# Editing a nanobody against bacterial ketosteroid isomerase

## The starting design

The starting design was a nanobody (VHH) modelled against the strands, loops and helical surface of a bacterial ketosteroid isomerase. Every structure and outcome here is a prediction, and none rests on a binding measurement.

Target sequence: MNTNSKQILESANSAITKGDYEGFLSFCADHVKWNFIGDQILNGKEEVRQYMAKNYLEPPTFKVEKLVAEDDIVIAVGKISMKNSDGKTVDYSYCDVWRFQDNKMVELEAFVIED

Starting nanobody: AVQLQASGGGFVQPGGSLRLSCAASGFTFSAYRMGWFRQAPGKEREFVSAIGGGGSNTYYADSVKGRFTISRDNSKNTVYLQMNSLRAEDTATYYCARAPRFISPNYNQPEGYSVWGQGTQVTVSS

In silico complex, binder last:
């Protein structure tokens, strides 16, 4: 369970970095929830798809510094880099808490701070 | 209650300097990108500058680059805008604003900010 879920998360994030957003969504449950802690909640694949289309002007890159798992939870801590509309790279520190069910990503709690 | 209190505006001659402050309360200040916008009478609110929660990412409108400097002091929950070499076209009400906490490249549009201060007037005239 824990080892498989880590590999699923790594594959899902690799899909995002390649710009394969439908590939990322294929790892998610239909009822996936993205909870940006302190801001908003996205419910279901379509809301996540629209969020990525609006905000990922180019594929983001991840630098995972810690990856831990217990039970149905995988936590990744590290850095995300994205390019904005002016071509400037914007750096973030992040902690993503993913819950898994039946080998699908079902819930994200994202803690994100722009550097 | 979330509050942003802008201050430090005033009257100044062209070529002069002012330092604006925006004191924040009611939220974890260091977690948020903060921005400065301005609005002259009859014009739309326009981006001036922004700074990431960590203080490393800074952004400037082309019209103010080299003249304005944004900074923040997370221990005082305050963001600053140092305005040098002021010009008549800098005359406006200056507003500070707080961004949301999701990943977004939208740093230079008013729609990218969810909380706004009341503003402080800057008038540059000979």
């Amino acid at each position: 369970m824990n080892t498989n879920s880590k590999q699923i998360l790594e594959s899902a994030n690799s899909a995002i970095t390649k710009g394969d957003y439908e590939g990322f969504l294929s790892f998610c449950a239909d009822h996936v929830k993205w909870n940006f802690i302190g801001d908003q909640i996205l419910n279901g694949k379509e809301e996540v798809r629209q969020y990525m289309a609006k905000n990922y002007l180019e594929p983001p890159t991840f630098k995972v510094e810690k990856l831990v798992a217990e039970d149905d939870i995988v936590i990744a801590v590290g850095k995300i880099s994205m390019k904005n509309s002016d071509g400037k790279t914007v750096d973030y520190s992040y902690c993503d808490v993913w819950r898994f069910q039946d080998n699908k990503m079902v819930e994200l709690e994202a803690f994100v701070i722009e550097d | 209650a979330v509050q942003l209190q802008a201050s430090g505006g005033g009257f100044v001659q062209p070529g002069g300097s002012l330092r604006l402050s925006c004191a924040a309360s009611g939220f974890t200040f260091s977690a948020y990108r903060m921005g400065w916008f301005r609005q002259a009478p009859g014009k739309e609110r326009e981006f001036v500058s922004a700074i990431g929660g960590g203080g490393s990412n800074t952004y400037y409108a082309d019209s103010v680059k080299g003249r304005f400097t944004i900074s923040r002091d997370n221990s005082k929950n305050t963001v600053y805008l140092q305005m040098n070499s002021l010009r008549a076209e800098d005359t406006a009400t200056y507003y500070c604003a707080r961004a949301p906490r999701f990943i977004s490249p939208n740093y230079n549009q008013p729609e990218g900010y969810s909380v706004w201060g009341q503003g402080t007037q800057v008038t540059v005239s000979s």

Numbering is sequential along each chain, not by an antibody scheme. Target Glu114 formed a salt bridge with binder Arg33 in CDR1 and hydrogen bonds with CDR2 residues Gly53, Gly54, Asn57 and Tyr59. In CDR3, Phe102 lay against target Phe36, Asp39, Gln40 and Tyr51, while Ile103 nestled among target Ile80, Met82, Tyr92 and Val112.

Each variant was made from the best design so far, called the current lead, and compared with it.

## Variant 1: S104D+N106D+Q109E

S104D+N106D+Q109E ranked lower than the starting design. Of these CDR3 residues, only Ser104 had made a steady contact, a backbone hydrogen bond to target Tyr92. The edits added negative charge, but without a reliable pose for the variant, the cause remained unclear.

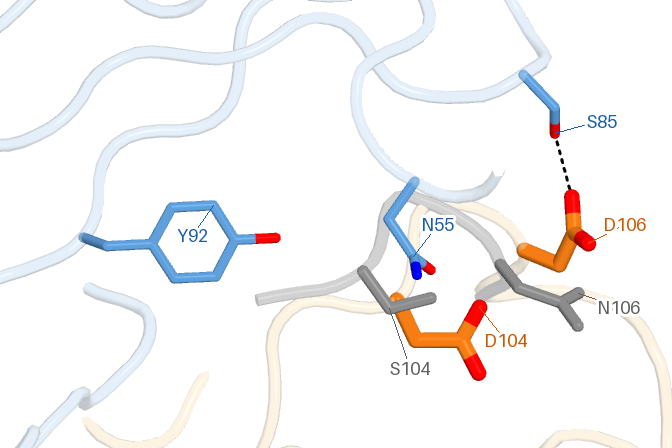
S104D and N106D near target Asn55, Ser85 and Tyr92, with old side chains gray, new ones orange and target residues blue. Each close-up shows one of several predicted models, with close polar atoms joined by dashes; the description keeps to bonds found in a majority of the models.

## Variant 2: S56H+S104D+N106D

S56H+S104D+N106D was computed to be unfavorable. Besides adding the same aspartates, it put a larger ring in place of CDR2 Ser56, which had rested against target Asp115. The variant could not be placed with confidence, so its new contacts were unknown.

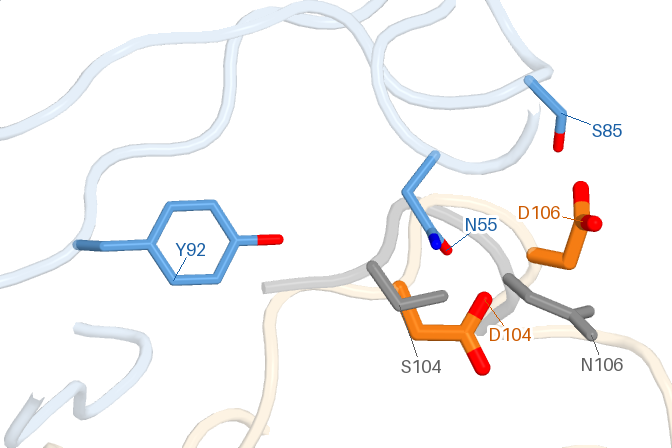
S104D and N106D with target Asn55, Ser85 and Tyr92.

## Variant 3: S56G+S104L

S56G+S104L came out far behind in the prediction. Glycine removed the side chain beside target Asp115, and leucine added bulk where the binder's backbone had bonded to target Tyr92. Lost packing or crowding might have contributed, but no dependable pose emerged.

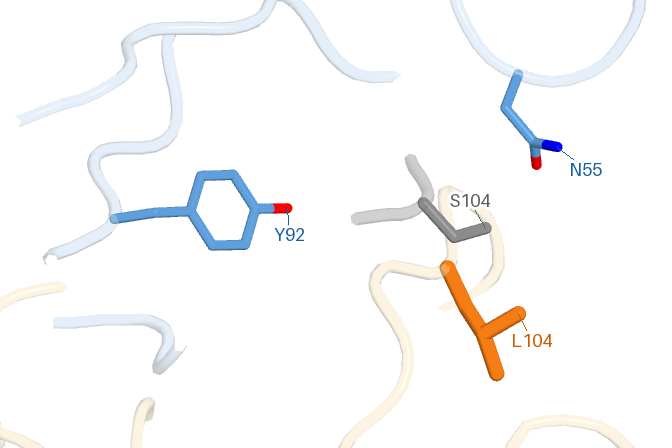
S104L beside target Asn55 and Tyr92.

## Variant 4: T58Y+I103D

T58Y+I103D was predicted to be severely damaging. The backbone of CDR2 Thr58 had bonded to target Lys88, and binder Ile103 had occupied the hydrophobic patch around target Met82 and Val112. Burying aspartate's charge there would probably be costly, although the pose was uncertain and neither edit was tried alone.

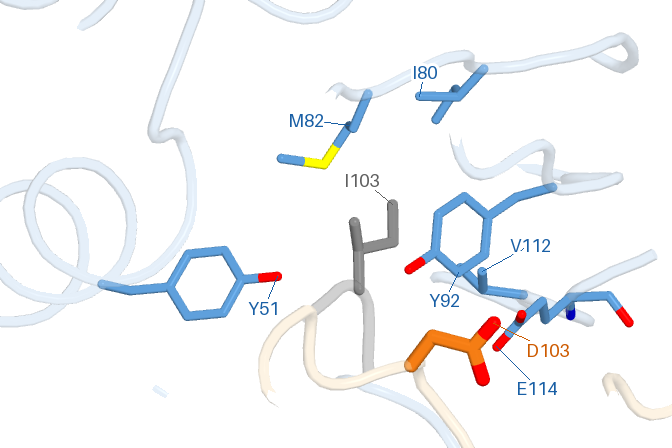
I103D, laid onto the earlier design's pose, among target Tyr51, Ile80, Met82, Tyr92 and Val112.

## Variant 5: G53N+N57K+Y107T

G53N+N57K+Y107T was predicted to be tolerated, ranking about level with the current lead without replacing it. Binder Asn53 bonded to the backbone of target Glu114. Binder Lys57 bonded to the backbone of target Asp115 but lost asparagine's links to target Asp91 and Glu114. In CDR3, Thr107 bonded to target Asn84, whereas tyrosine had bonded to target Asp86. The new polar contacts may have offset the losses.

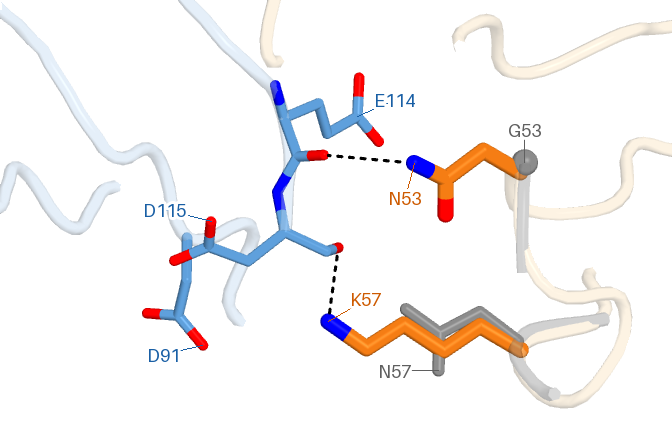
N57K and G53N near target Asp91, Glu114 and Asp115, with the old binder laid onto the new pose.

## Variant 6: A31V+Y59S

A31V+Y59S was a poorer predicted binder. CDR1 position 31 only grazed the target before and after. Binder Tyr59 had lain against target Lys88, Val90 and Glu114 and hydrogen-bonded to the last, whereas serine merely brushed Lys88. Losing the ring's surface and reach was the likelier cause.

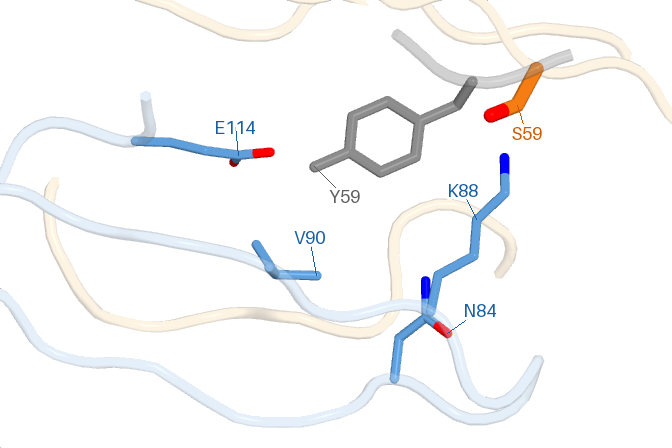
Y59S with target Asn84, Lys88, Val90 and Glu114.

## Variant 7: A31I+S56Y+P100N

A31I+S56Y+P100N ranked lower. Binder Ala31 had skimmed target Val112 and Ile113, binder Ser56 had met target Asp115, and CDR3 Pro100 had scarcely reached target Asp39. The variant's placement was too uncertain to show how the replacements fitted.

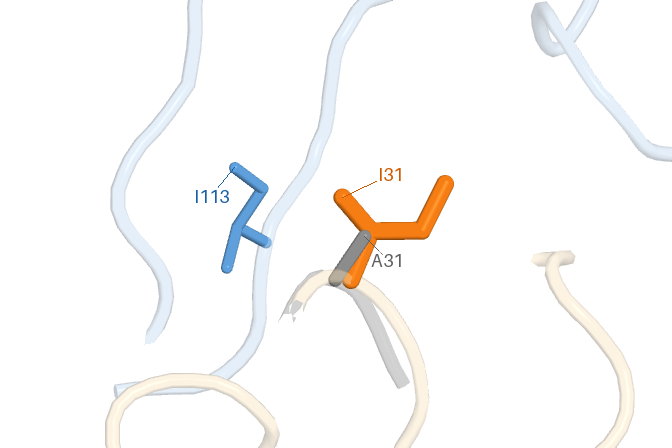
A31I beside target Ile113.

## Variant 8: N57M+T58Q

The prediction put N57M+T58Q behind the current lead. Binder Asn57 had hydrogen-bonded to target Asp91, Glu114 and Asp115, and its neighbor Thr58 to target Lys88. Methionine cannot reproduce an amide's side-chain bonds, a possible explanation that lacked a trustworthy pose to support it.

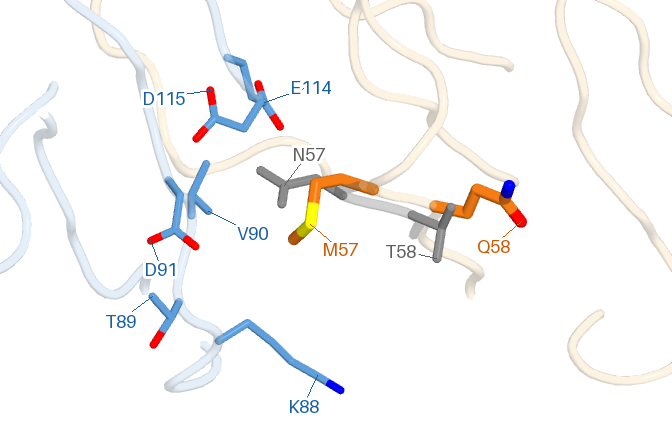
N57M and T58Q near target Lys88, Asp91, Glu114 and Asp115.

## Variant 9: R101G+I103L

R101G+I103L was computed to be favorable and became the current lead. Binder Gly101 kept the backbone bond to target Asp39. Binder Leu103 retained isoleucine's contacts and also reached target Tyr56, while binder Pro105 gained packing against target Met82. A better hydrophobic fit may have helped, though the edits were not separated.

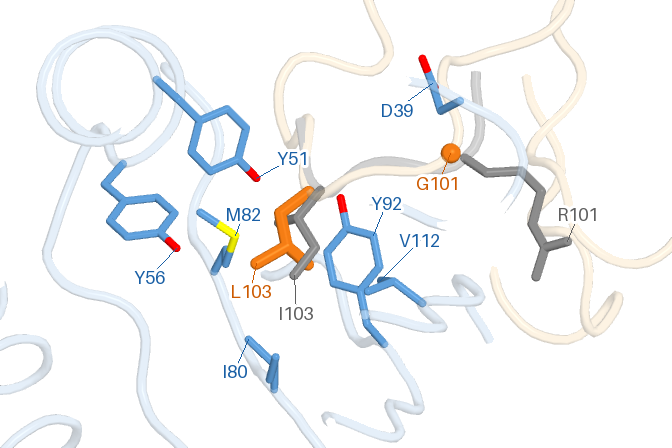
I103L and R101G with target Asp39, Tyr51, Tyr56, Met82 and Tyr92.

## Variant 10: F102T+S104G+N106S

F102T+S104G+N106S ranked far below the new lead. Binder Phe102 had covered target Phe36, Asp39, Gln40, Tyr51 and Asn55, a surface that threonine probably could not span. Binder Ser104 had bonded to target Tyr92, while binder Asn106 had made only glancing contact. No convincing pose was found.

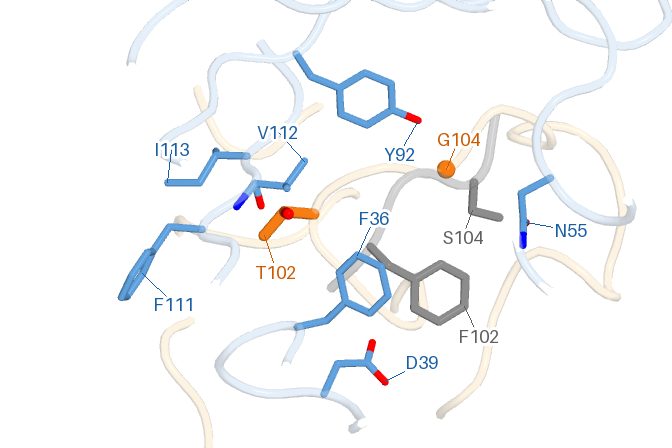
F102T and S104G, laid onto the earlier design's pose, near target Phe36, Asp39, Asn55 and Tyr92.

## Variant 11: P100A+G101R+L103I

P100A+G101R+L103I came out ahead in the prediction and was carried forward, undoing both edits of variant 9. Binder Ala100, like proline, hardly touched target Asp39. The restored Arg101, however, now formed a salt bridge with target Asp39 and leaned on target Gln40. Binder Ile103 packed against target Phe36, Met82, Tyr92 and Val112, without the former backbone bond to target Tyr51. Removing proline's rigid ring may have let CDR3 settle differently.

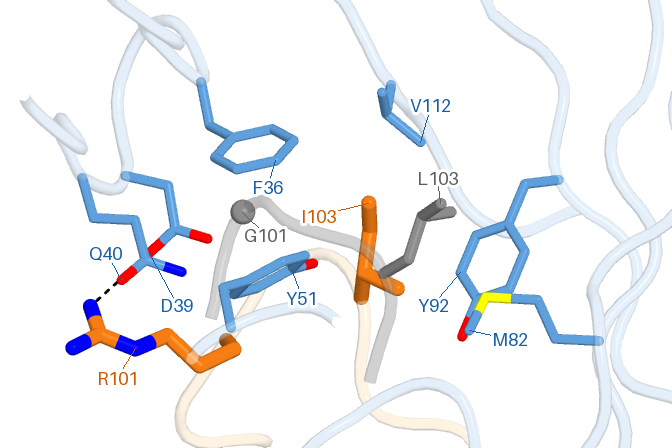
L103I and G101R among target Phe36, Asp39, Gln40, Met82, Tyr92 and Val112.

## Variant 12: G52S+S104G+N106D

G52S+S104G+N106D was a much poorer predicted binder. In the current lead, CDR2 Gly52 had brushed target Glu114 and Asp115, while binder Ser104 and Asn106 had bonded to target Tyr92 and Ser85, respectively. The new glycine may have loosened CDR3, but the variant's pose was unresolved.

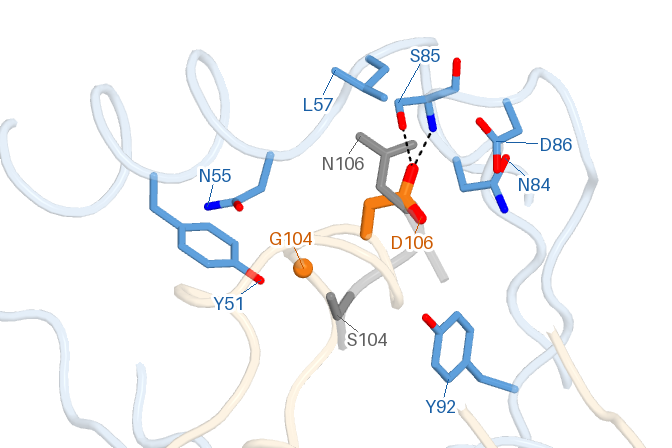
N106D and S104G with target Asn84, Ser85, Asp86 and Tyr92.

## Variant 13: G52I+P105R

G52I+P105R was computed to be strongly unfavorable. Isoleucine added bulk near target Glu114, and arginine replaced a compact CDR3 ring that had rested on target Met82 and Asn84. Either might have distorted its loop, though no reliable arrangement was obtained.

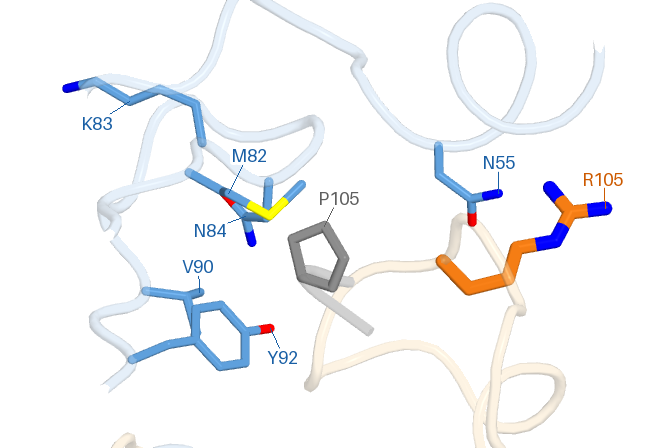
P105R, laid onto the earlier design's pose, near target Met82, Asn84, Val90 and Tyr92.

## Variant 14: G54S+R101S+N106D

G54S+R101S+N106D ranked lower. Binder Ser54 kept the backbone bond to target Glu114 and added contact with target Asp115. Binder Ser101 lost the salt bridge to target Asp39, while binder Asp106 still bonded to target Ser85 but no longer packed against target Asn84. The CDR3 losses may have outweighed the CDR2 gain.

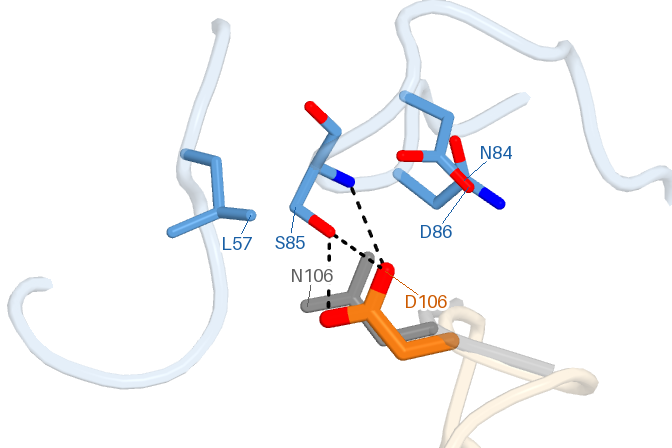
N106D beside target Leu57, Asn84, Ser85 and Asp86.

## Variant 15: R101S+F102S+N106D

R101S+F102S+N106D fell far behind in the prediction. Binder Ser101 and Asp106 behaved much as in variant 14. Binder Ser102 gave up phenylalanine's packing against target Gly38 and Asp39, along with its backbone bond to Asp39. The steeper drop pointed to the missing ring, although this variant also lacked G54S.

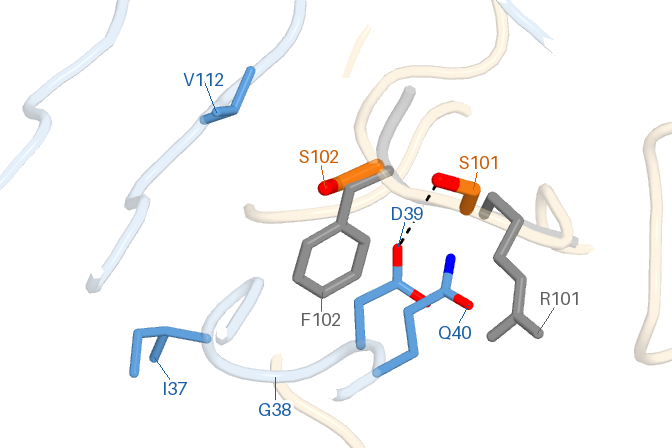
F102S and R101S with target Gly38, Asp39, Gln40 and Val112.

## Variant 16: R101Y+S104D+N106D

R101Y+S104D+N106D was computed to be roughly neutral, so the current lead stayed. Binder Tyr101 lay against target Asp39, perhaps compensating for the lost salt bridge. Binder Asp104 kept the backbone bond to target Tyr92, and binder Asp106 kept the bonds to target Ser85. The aspartate pair from variants 1 and 2 could therefore be accommodated in this setting.

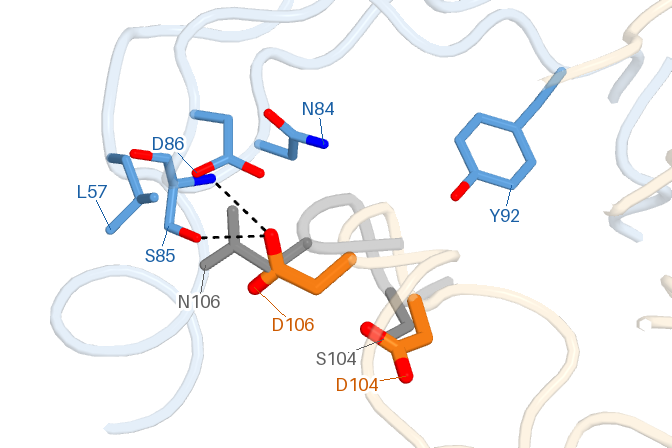
N106D and S104D near target Asn84, Ser85, Asp86 and Tyr92.

## The final design

The best design overall was variant 11: AVQLQASGGGFVQPGGSLRLSCAASGFTFSAYRMGWFRQAPGKEREFVSAIGGGGSNTYYADSVKGRFTISRDNSKNTVYLQMNSLRAEDTATYYCARAARFISPNYNQPEGYSVWGQGTQVTVSS

It ranked far higher than the start, with a moderately confident predicted interface. After the reversions, P100A was its only difference from the start, which isolated that edit. Because Ala100 scarcely met the target, the benefit was probably indirect, through the shape of CDR3.

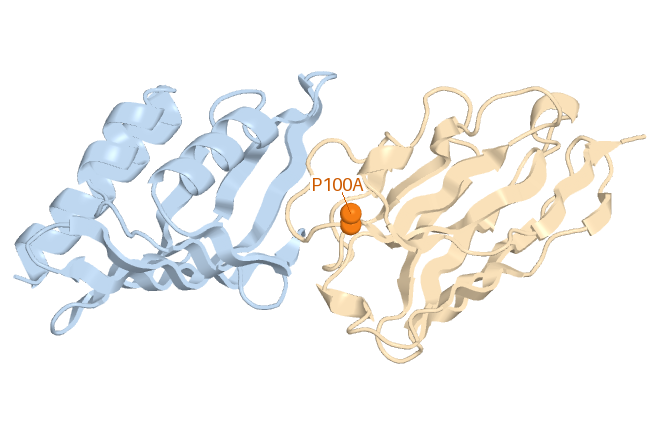
The final complex, with the target pale blue, the binder pale orange and the side chain changed by P100A as orange spheres.

## What this target wants from a binder

The predictions favored a polar grip around target Glu114 and Asp115, supplied by the binder's positively charged Arg33, the backbone at positions 53 and 54, and hydrogen-bonding side chains such as Asn57 and Tyr59. Part of this network could be rearranged without evident cost.

In CDR3, they favored alanine over proline at 100, phenylalanine at 102, and isoleucine or leucine at 103 against target Met82, Tyr92 and Val112. Binder Arg101 suited target Asp39, though glycine and tyrosine were accommodated alongside other edits. Binder Ser104, Pro105 and Asn106 supplied a backbone bond, compact packing and polar contacts, respectively.

The predictions argued against small polar residues at binder positions 59 and 102, negative charge at 103, glycine or leucine at 104, arginine at 105, and replacing Gly52. Each of these came with other edits, so the cautions remain inferences.